A phenylalanine, neighbored by several prolines, marked the site addressed here on a ubiquitin-like domain-containing protein from Chloroflexota. The starting design, a 92-residue minibinder, met this surface with its second and third helices and the loop between them.

Target sequence: MASIKVIIYDPTGSKKTPVELPGDVPMRRLIPALVSKMGLPTNQGANPITYRLDHRSSGKRLSDDESLADAGVQEDDILSLFPEVTAG

Starting design: GRVLREFKFRLKSGYYNIEIKIFEGGRVEYKVEVPPRARKLVKRSAYRLIKRLAEIAAALLKKYFEKGELKEAEKMARVMQEQFDELDRRNQ

Here is the predicted structure of the unmutated complex.
């Protein structure tokens, strides 16, 4: 298992953070850890805020069960972090 | 407290006016208004999504203000205008 160095764009699209992430951890575990590390809100009152990562080069949203390796993410790839809106 | 910053979003459809206020001390309020002429045209499910996005925007703006990242907060407001308009368009 190897770490992958990527560039995370925050929800503004302007704050770029190089990070090293484990390549074999599924998004359902990776994304909450990343959100916490970046100091982004996880709820508004009692309502949770969930996030997604979009892989810029493939144009795909990474699914909860995928790892970075599963999705084919390469070194220096850009991942955009943004909240997901659901009607609940 | 005093209002430190107010963000206003008028959506292209004319169906929604959204206001987010950040107060001295870090409290944040949001408001979603549907003008009278649009009330019969707006679906309840679409309103709920717009309201949810407004809540999320308020939470994000609060965090950027708490960190003193005021330029990022202004950029976030521009991103949110686009996101509100896109969500509105998709649910009409």
């Amino acid at each position: 298992m190897a770490s992958i160095k990527v560039i995370i764009y925050d929800p503004t699209g302007s704050k770029k953070t190089p990070v090293e992430l484990p390549g074999d951890v599924p998004m359902r575990r990776l994304i909450p850890a990343l959100v916490s590390k970046m100091g982004l809100p996880t709820n508004q009152g009692a309502n949770p805020i969930t996030y997604r990562l979009d892989h810029r080069s493939s144009g795909k949203r990474l699914s909860d069960d995928e790892s970075l390796a599963d999705a084919g993410v390469q070194e220096d790839d850009i991942l955009s972090l943004f909240p997901e809106v659901t009607a609940g | 407290g005093r209002v430190l910053r107010e963000f206003k979003f008028r959506l292209k459809s004319g169906y929604y006016n959204i206001e987010i206020k950040i107060f001295e001390g870090g409290r944040v309020e949001y408001k979603v208004e549907v003008p009278p002429r649009a009330r019969k045209l707006v679906k309840r499910s679409a309103y709920r999504l717009i309201k949810r996005l407004a809540e999320i925007a308020a939470a994000l703006l609060k965090k950027y203000f708490e960190k003193g990242e005021l330029k990022e907060a202004e950029k976030m407001a521009r991103v949110m205008q686009e996101q509100f308009d896109e969500l509105d368009r998709r649910n009409q």

All structures and effects on binding were computed, not measured. Each variant was made from the working design, the highest-ranked sequence up to that point, and compared with it. Substitutions always refer to the binder.

## Variant 1: A59Y

A59Y was predicted to be neutral and was not retained. In helix 2, A59 lay against target P41 and Q44. Tyrosine kept both contacts and reached target I49, while binder K63 lost touch with target P41. The ring was accommodated, but neither its reach nor new contacts elsewhere brought a net gain.

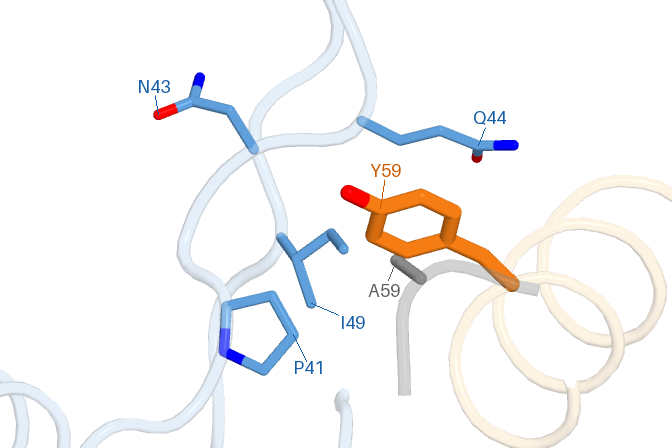
A59Y near target P41, Q44 and I49, with the old side chain in gray, the new one in orange and target residues in blue. In every panel, a dashed line is a polar contact in that particular model; only those that persist from model to model count as bonds in the text.

## Variant 2: L49F

L49F ranked better and became the working design. Leucine and phenylalanine at this helix 2 position both rested on target T86 and A87. Since the partners were the same, the broader ring may simply have covered this stretch of loop more fully.

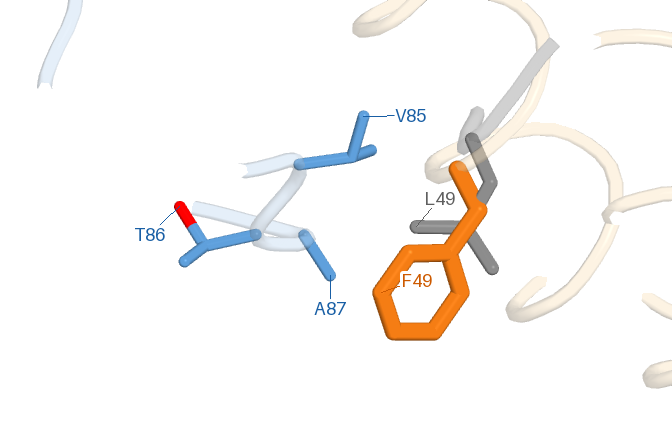
L49F beside target V85, T86 and A87.

## Variant 3: L53V

With L53V, predicted binding was greatly reduced. L53, in helix 2, had made a nonpolar contact with target V85, and the variant could not be placed reliably on the target. Valine is shorter and less suited to helices, either of which may have mattered.

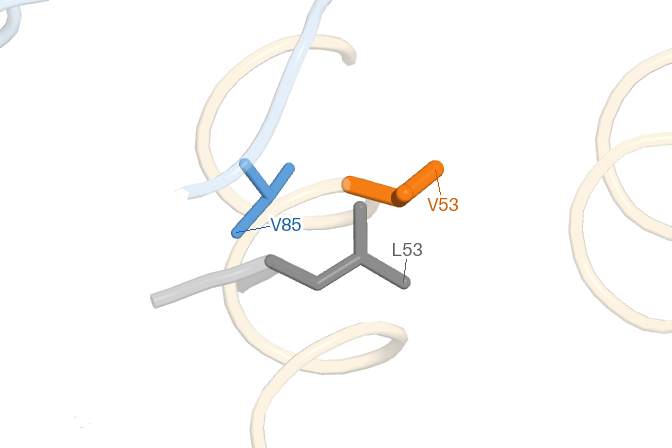
L53V next to target V85.

## Variant 4: F49E

F49E was computed to be highly unfavorable. The ring had covered target T86 and A87, whereas glutamate found no lasting partner. A hydrogen bond from binder E55 to target N47 also disappeared. A charged group was probably a poor replacement for nonpolar cover on these small residues.

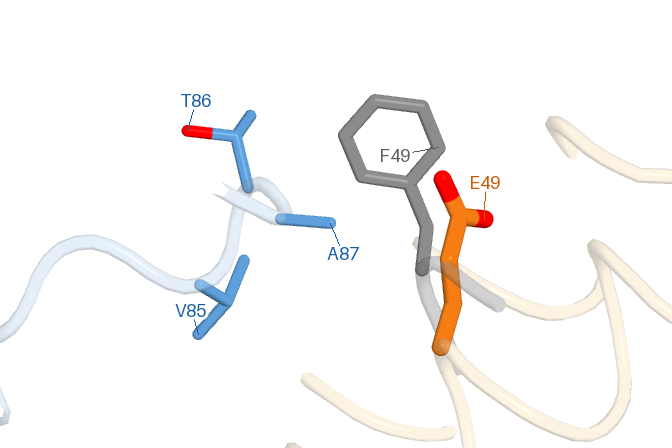
F49E with target V85, T86 and A87.

## Variant 5: L60W

L60W ranked far worse. From helix 2, L60 had contacted target P41 and P83, and with tryptophan no dependable binding mode emerged. The indole was probably too large for the space between the prolines.

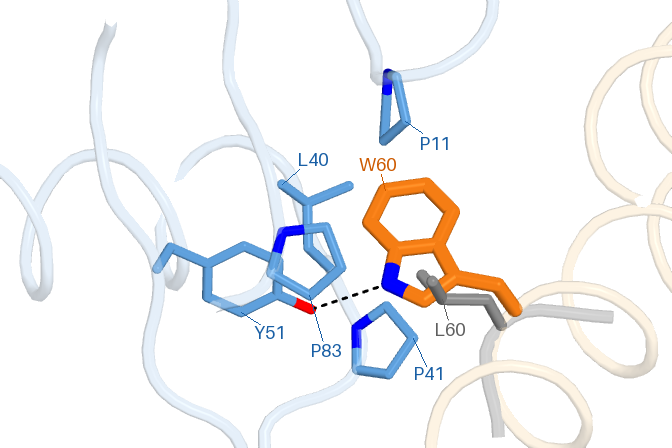
L60W among target P11, L40, P41, Y51 and P83.

## Variant 6: L60F

L60F was predicted to weaken binding substantially. Phenylalanine kept leucine's contacts with target P41 and P83 and added P11 and Y51, but the bond between binder E55 and target N47 was lost. Together with the tryptophan result, this suggested that a rigid ring fitted poorly here, even when it touched more of the target.

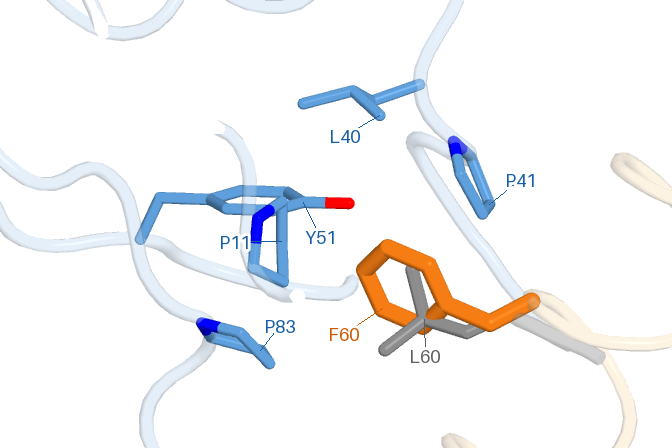
L60F surrounded by target P11, L40, P41, Y51 and P83.

## Variant 7: R52K

R52K was predicted to be deleterious. Arginine, in helix 2, had hydrogen-bonded to the backbone of target P48 and lain against V85. The binder adopted a different pose, with lysine touching target P83 and bonding to the E84 backbone. As the charge was conserved, arginine's reach and broad guanidinium group were probably what mattered.

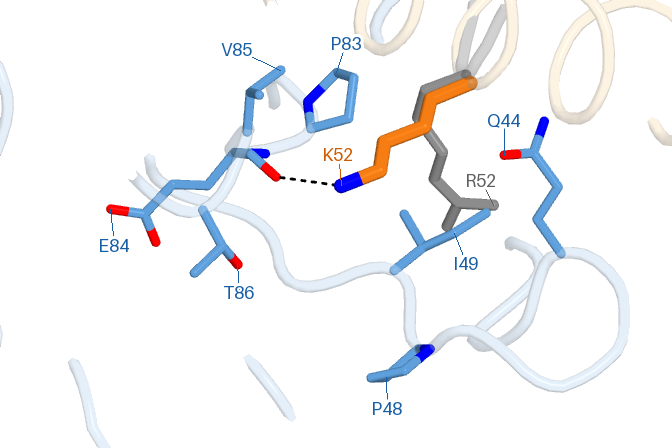
R52K near target P48, P83, E84 and V85, with the old binder superimposed on the new pose.

## Variant 8: E72L+Q83T

E72L+Q83T ranked far worse. In helix 3, E72 had rested against target K15 and Q83 against target F82, and the variant had no well-defined position on the target. Removing an acid beside a lysine or shortening the side chain next to the ring could each have been costly, but their effects were not separated.

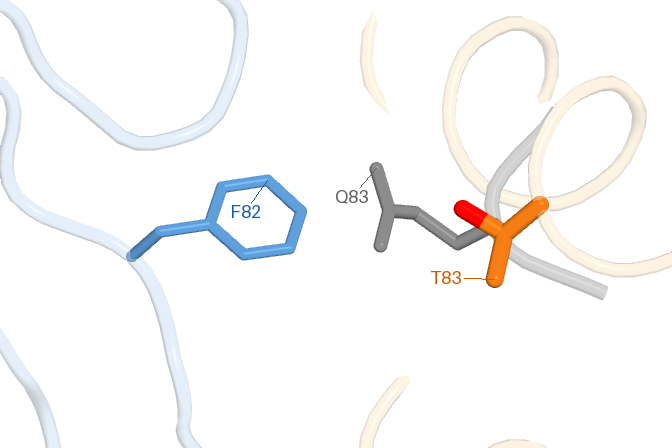
Q83T beside target F82, with the variant superimposed on the earlier design's pose.

## Variant 9: A59K

Predicted binding fell sharply with A59K. Alanine had sat against target P41 and Q44, whereas the lysine variant yielded no trustworthy complex. Tyrosine had been tolerated here, so size alone was an unlikely cause. Placing a charge against this partly nonpolar surface was a more plausible one.

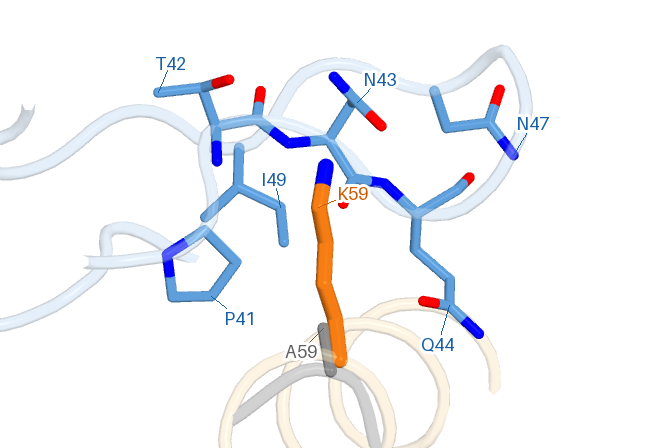
A59K near target P41, Q44 and I49, with the variant overlaid on the earlier design's pose.

## Variant 10: R48L+E69R

R48L+E69R was computed to be unfavorable. R48, in helix 2, had only grazed target A87, and leucine met target V85 in an altered pose. In the binder's loop, E69 had formed a salt bridge with target K15, while arginine made no persistent contact. This charge reversal may have driven the decline, although neither substitution was tested alone.

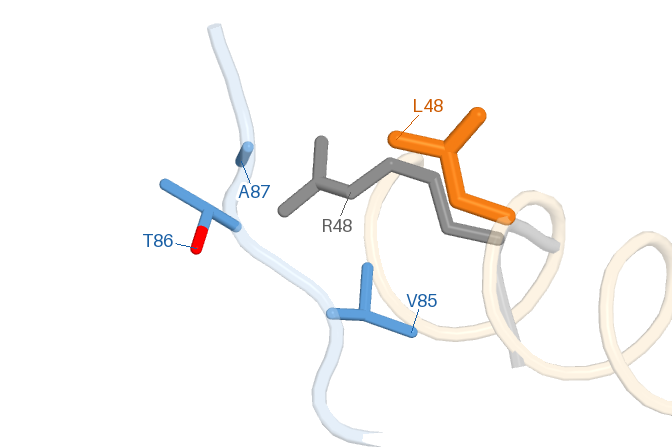
R48L beside target V85, T86 and A87, with the old binder overlaid on the new pose.

## Variant 11: L53F

L53F was predicted to be strongly deleterious. Phenylalanine preserved leucine's contact with target V85 and reached F82, but binder E55 lost its bond to target N47 and binder K75 left target T12. These distant losses suggested that the ring disturbed how the helices sat on the target.

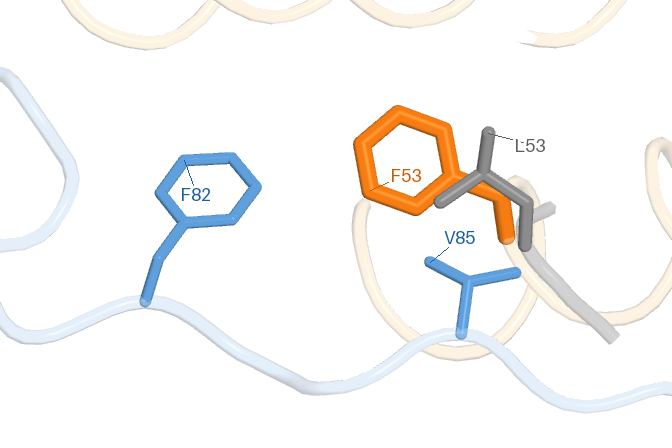
L53F with target F82 and V85.

## Variant 12: A59E+K67I

A59E+K67I ranked worse. Glutamate kept alanine's contacts with target P41 and Q44 and added I49. Isoleucine removed a positive charge from helix 2 near target K15 but found no partner. Despite new hydrogen bonds elsewhere, binder V79 and Q83 lost contact with target T12 and F82, respectively. The result was consistent with charge being unwelcome at position 59, though K67I may have contributed.

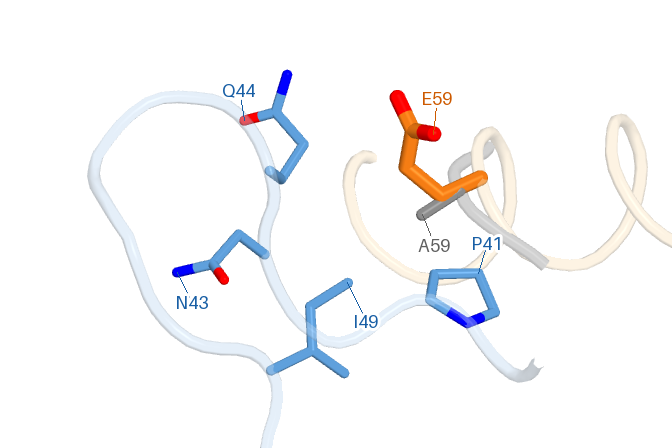
A59E near target P41, Q44 and I49.

## Variant 13: L53Y

For L53Y, predicted binding was much reduced. Tyrosine still touched target V85, but binder L60, K75 and V79 separated from target P83, T12 and F82, respectively. With valine and both aromatic residues ranking poorly, position 53 appeared to depend on leucine's particular shape.

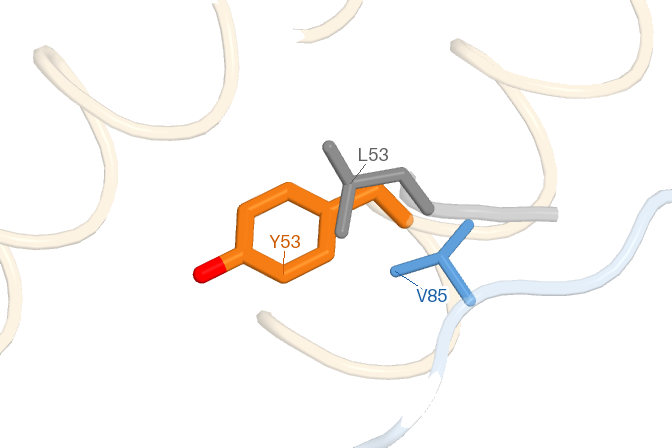
L53Y next to target V85.

## Variant 14: K63Y

K63Y was predicted to strengthen binding and was carried forward. Lysine, in helix 2, had contacted target G39 and P41. Tyrosine retained both, added L40 and hydrogen-bonded to the backbone of M38. A flat ring with a terminal hydroxyl probably suited this loop, where glycine leaves the main chain accessible. The gain came although binder L53 no longer touched target V85.

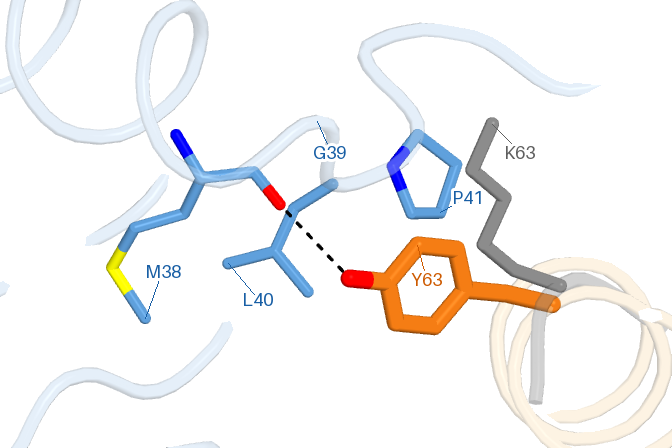
K63Y against target M38, G39, L40 and P41.

## Variant 15: I56W

I56W was computed to be very unfavorable. I56, in helix 2, had nestled among target I49, P83 and V85, and the tryptophan variant could not be docked convincingly. This nonpolar cluster probably had no room for an indole.

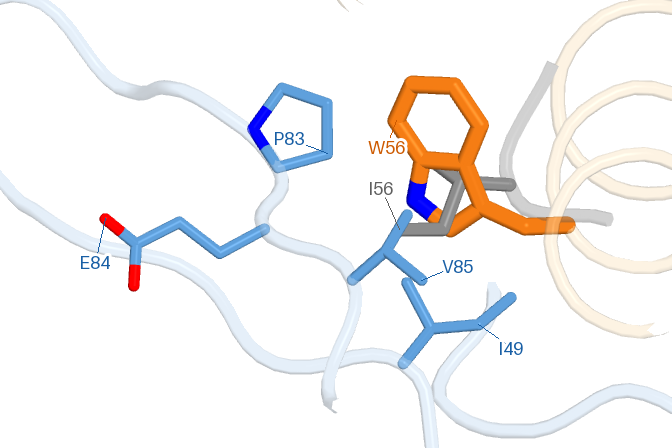
I56W among target I49, P83, E84 and V85.

## Variant 16: Q83I

Q83I was predicted to weaken binding. Glutamine had lain against target F82, but isoleucine did not hold that contact, and binder L60 lost target P11. Greater hydrophobicity apparently could not replace glutamine's reach. This also fitted the earlier variant carrying a short, branched threonine here.

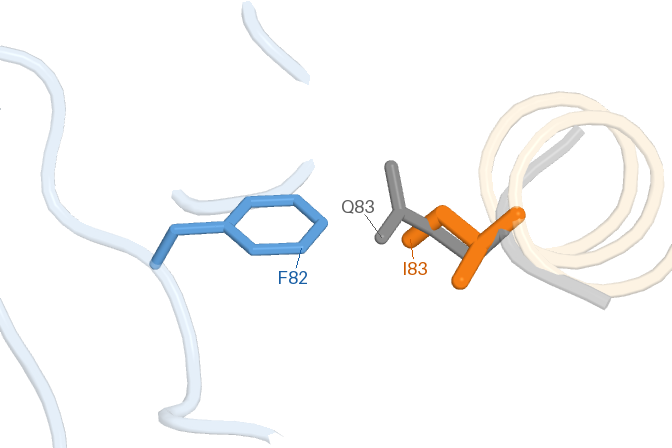
Q83I beside target F82.

## Variant 17: F49L+E55N

F49L+E55N improved predicted binding and became the working design. The restored leucine touched target A87 but not T86. In helix 2, asparagine kept glutamate's contact with target Q44 without the hydrogen bond to N47, and binder L53 regained target V85. Phenylalanine had earlier outranked leucine, which hinted at a benefit from E55N, but that substitution was never isolated and the contacts offered no clear explanation.

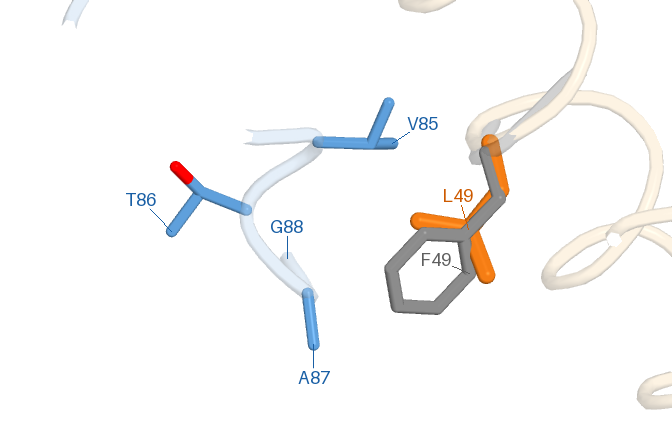
F49L with target V85, T86, A87 and G88.

## Variant 18: Y64L+L87M

Y64L+L87M ranked far worse. Y64, in helix 2, had hydrogen-bonded to target D10 and rested on T12, whereas leucine engaged neither. In helix 3, methionine turned a marginal contact with target V85 into a fuller one. Binder L60 and M76 also lost target P11 and F82, respectively. Removal of the tyrosine was the likelier cause, although the pair was only tested together.

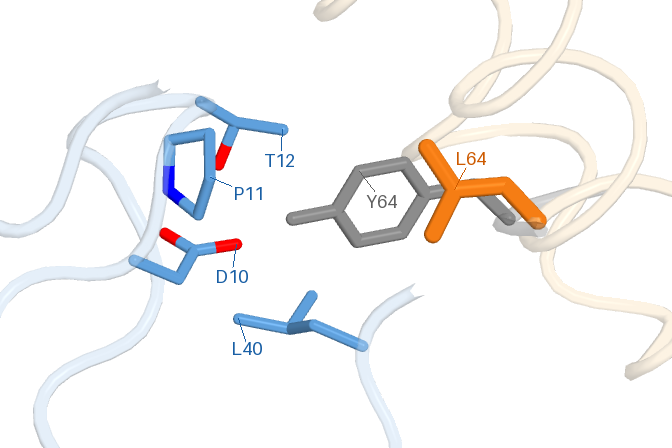
Y64L near target D10, P11, T12 and L40.

## Variant 19: N55P+V79I

N55P+V79I left predicted binding essentially unchanged and was not retained. Proline kept the contact with target Q44 and added N47. In helix 3, isoleucine touched target T12 and F82, as valine had. Gains elsewhere, including a hydrogen bond from binder Y30 to target N47, may have been offset by contacts lost at binder I56, A59 and L60.

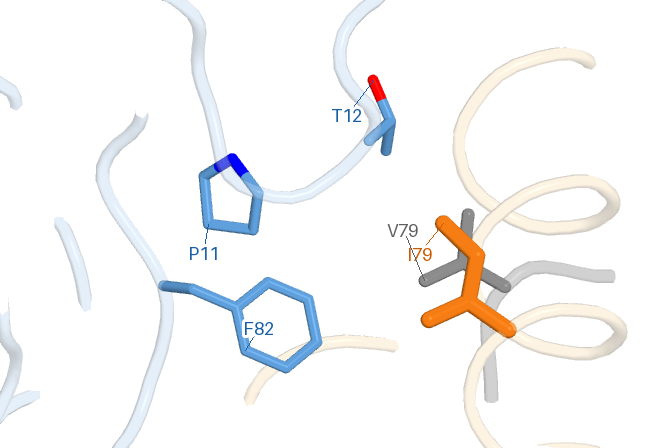
V79I against target P11, T12 and F82.

## Final design

The best design overall was variant 17, which ranked far better than the start and had a confidently predicted interface. It differed from the starting design only by E55N+K63Y, since position 49 had returned to leucine.

Final sequence: GRVLREFKFRLKSGYYNIEIKIFEGGRVEYKVEVPPRARKLVKRSAYRLIKRLANIAAALLKYYFEKGELKEAEKMARVMQEQFDELDRRNQ

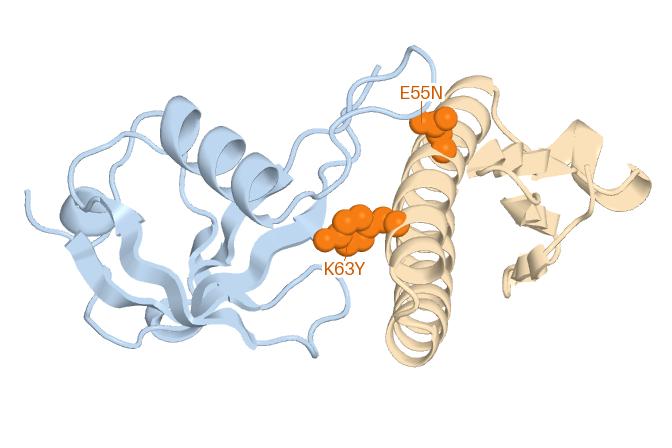
The final complex, with the target in pale blue, the binder in pale orange and side chains that differ from the start as orange spheres.

## What the predictions favored

The predictions favored aliphatic side chains along the center of helix 2: binder L53 against target V85, I56 among target I49, P83 and V85, and L60 against target P11, P41 and P83. Every aromatic residue tried at these positions ranked far worse, as did valine at 53. In helix 3, binder M76 and V79 covered target T12 and F82, and the long Q83 side chain was preferred to isoleucine beside F82.

Rings fared better around this core. Tyrosine was favored at binder position 63, bonding to the target M38 backbone, and the retained Y64 bonded to target D10. Position 49 accepted leucine or phenylalanine near target A87, and position 59 accepted alanine or tyrosine near target P41.

Among polar residues, arginine was favored over lysine at binder position 52, where it finally bonded to the target T86 backbone. Evidence for a neutral residue at 55 and for acids at 69 and 72, beside target K15, came only from paired substitutions. Overall, the predictions argued against enlarging the aliphatic core, introducing glutamate at 49 or charge at 59, and giving up the side chains that reached target D10, K15 and F82.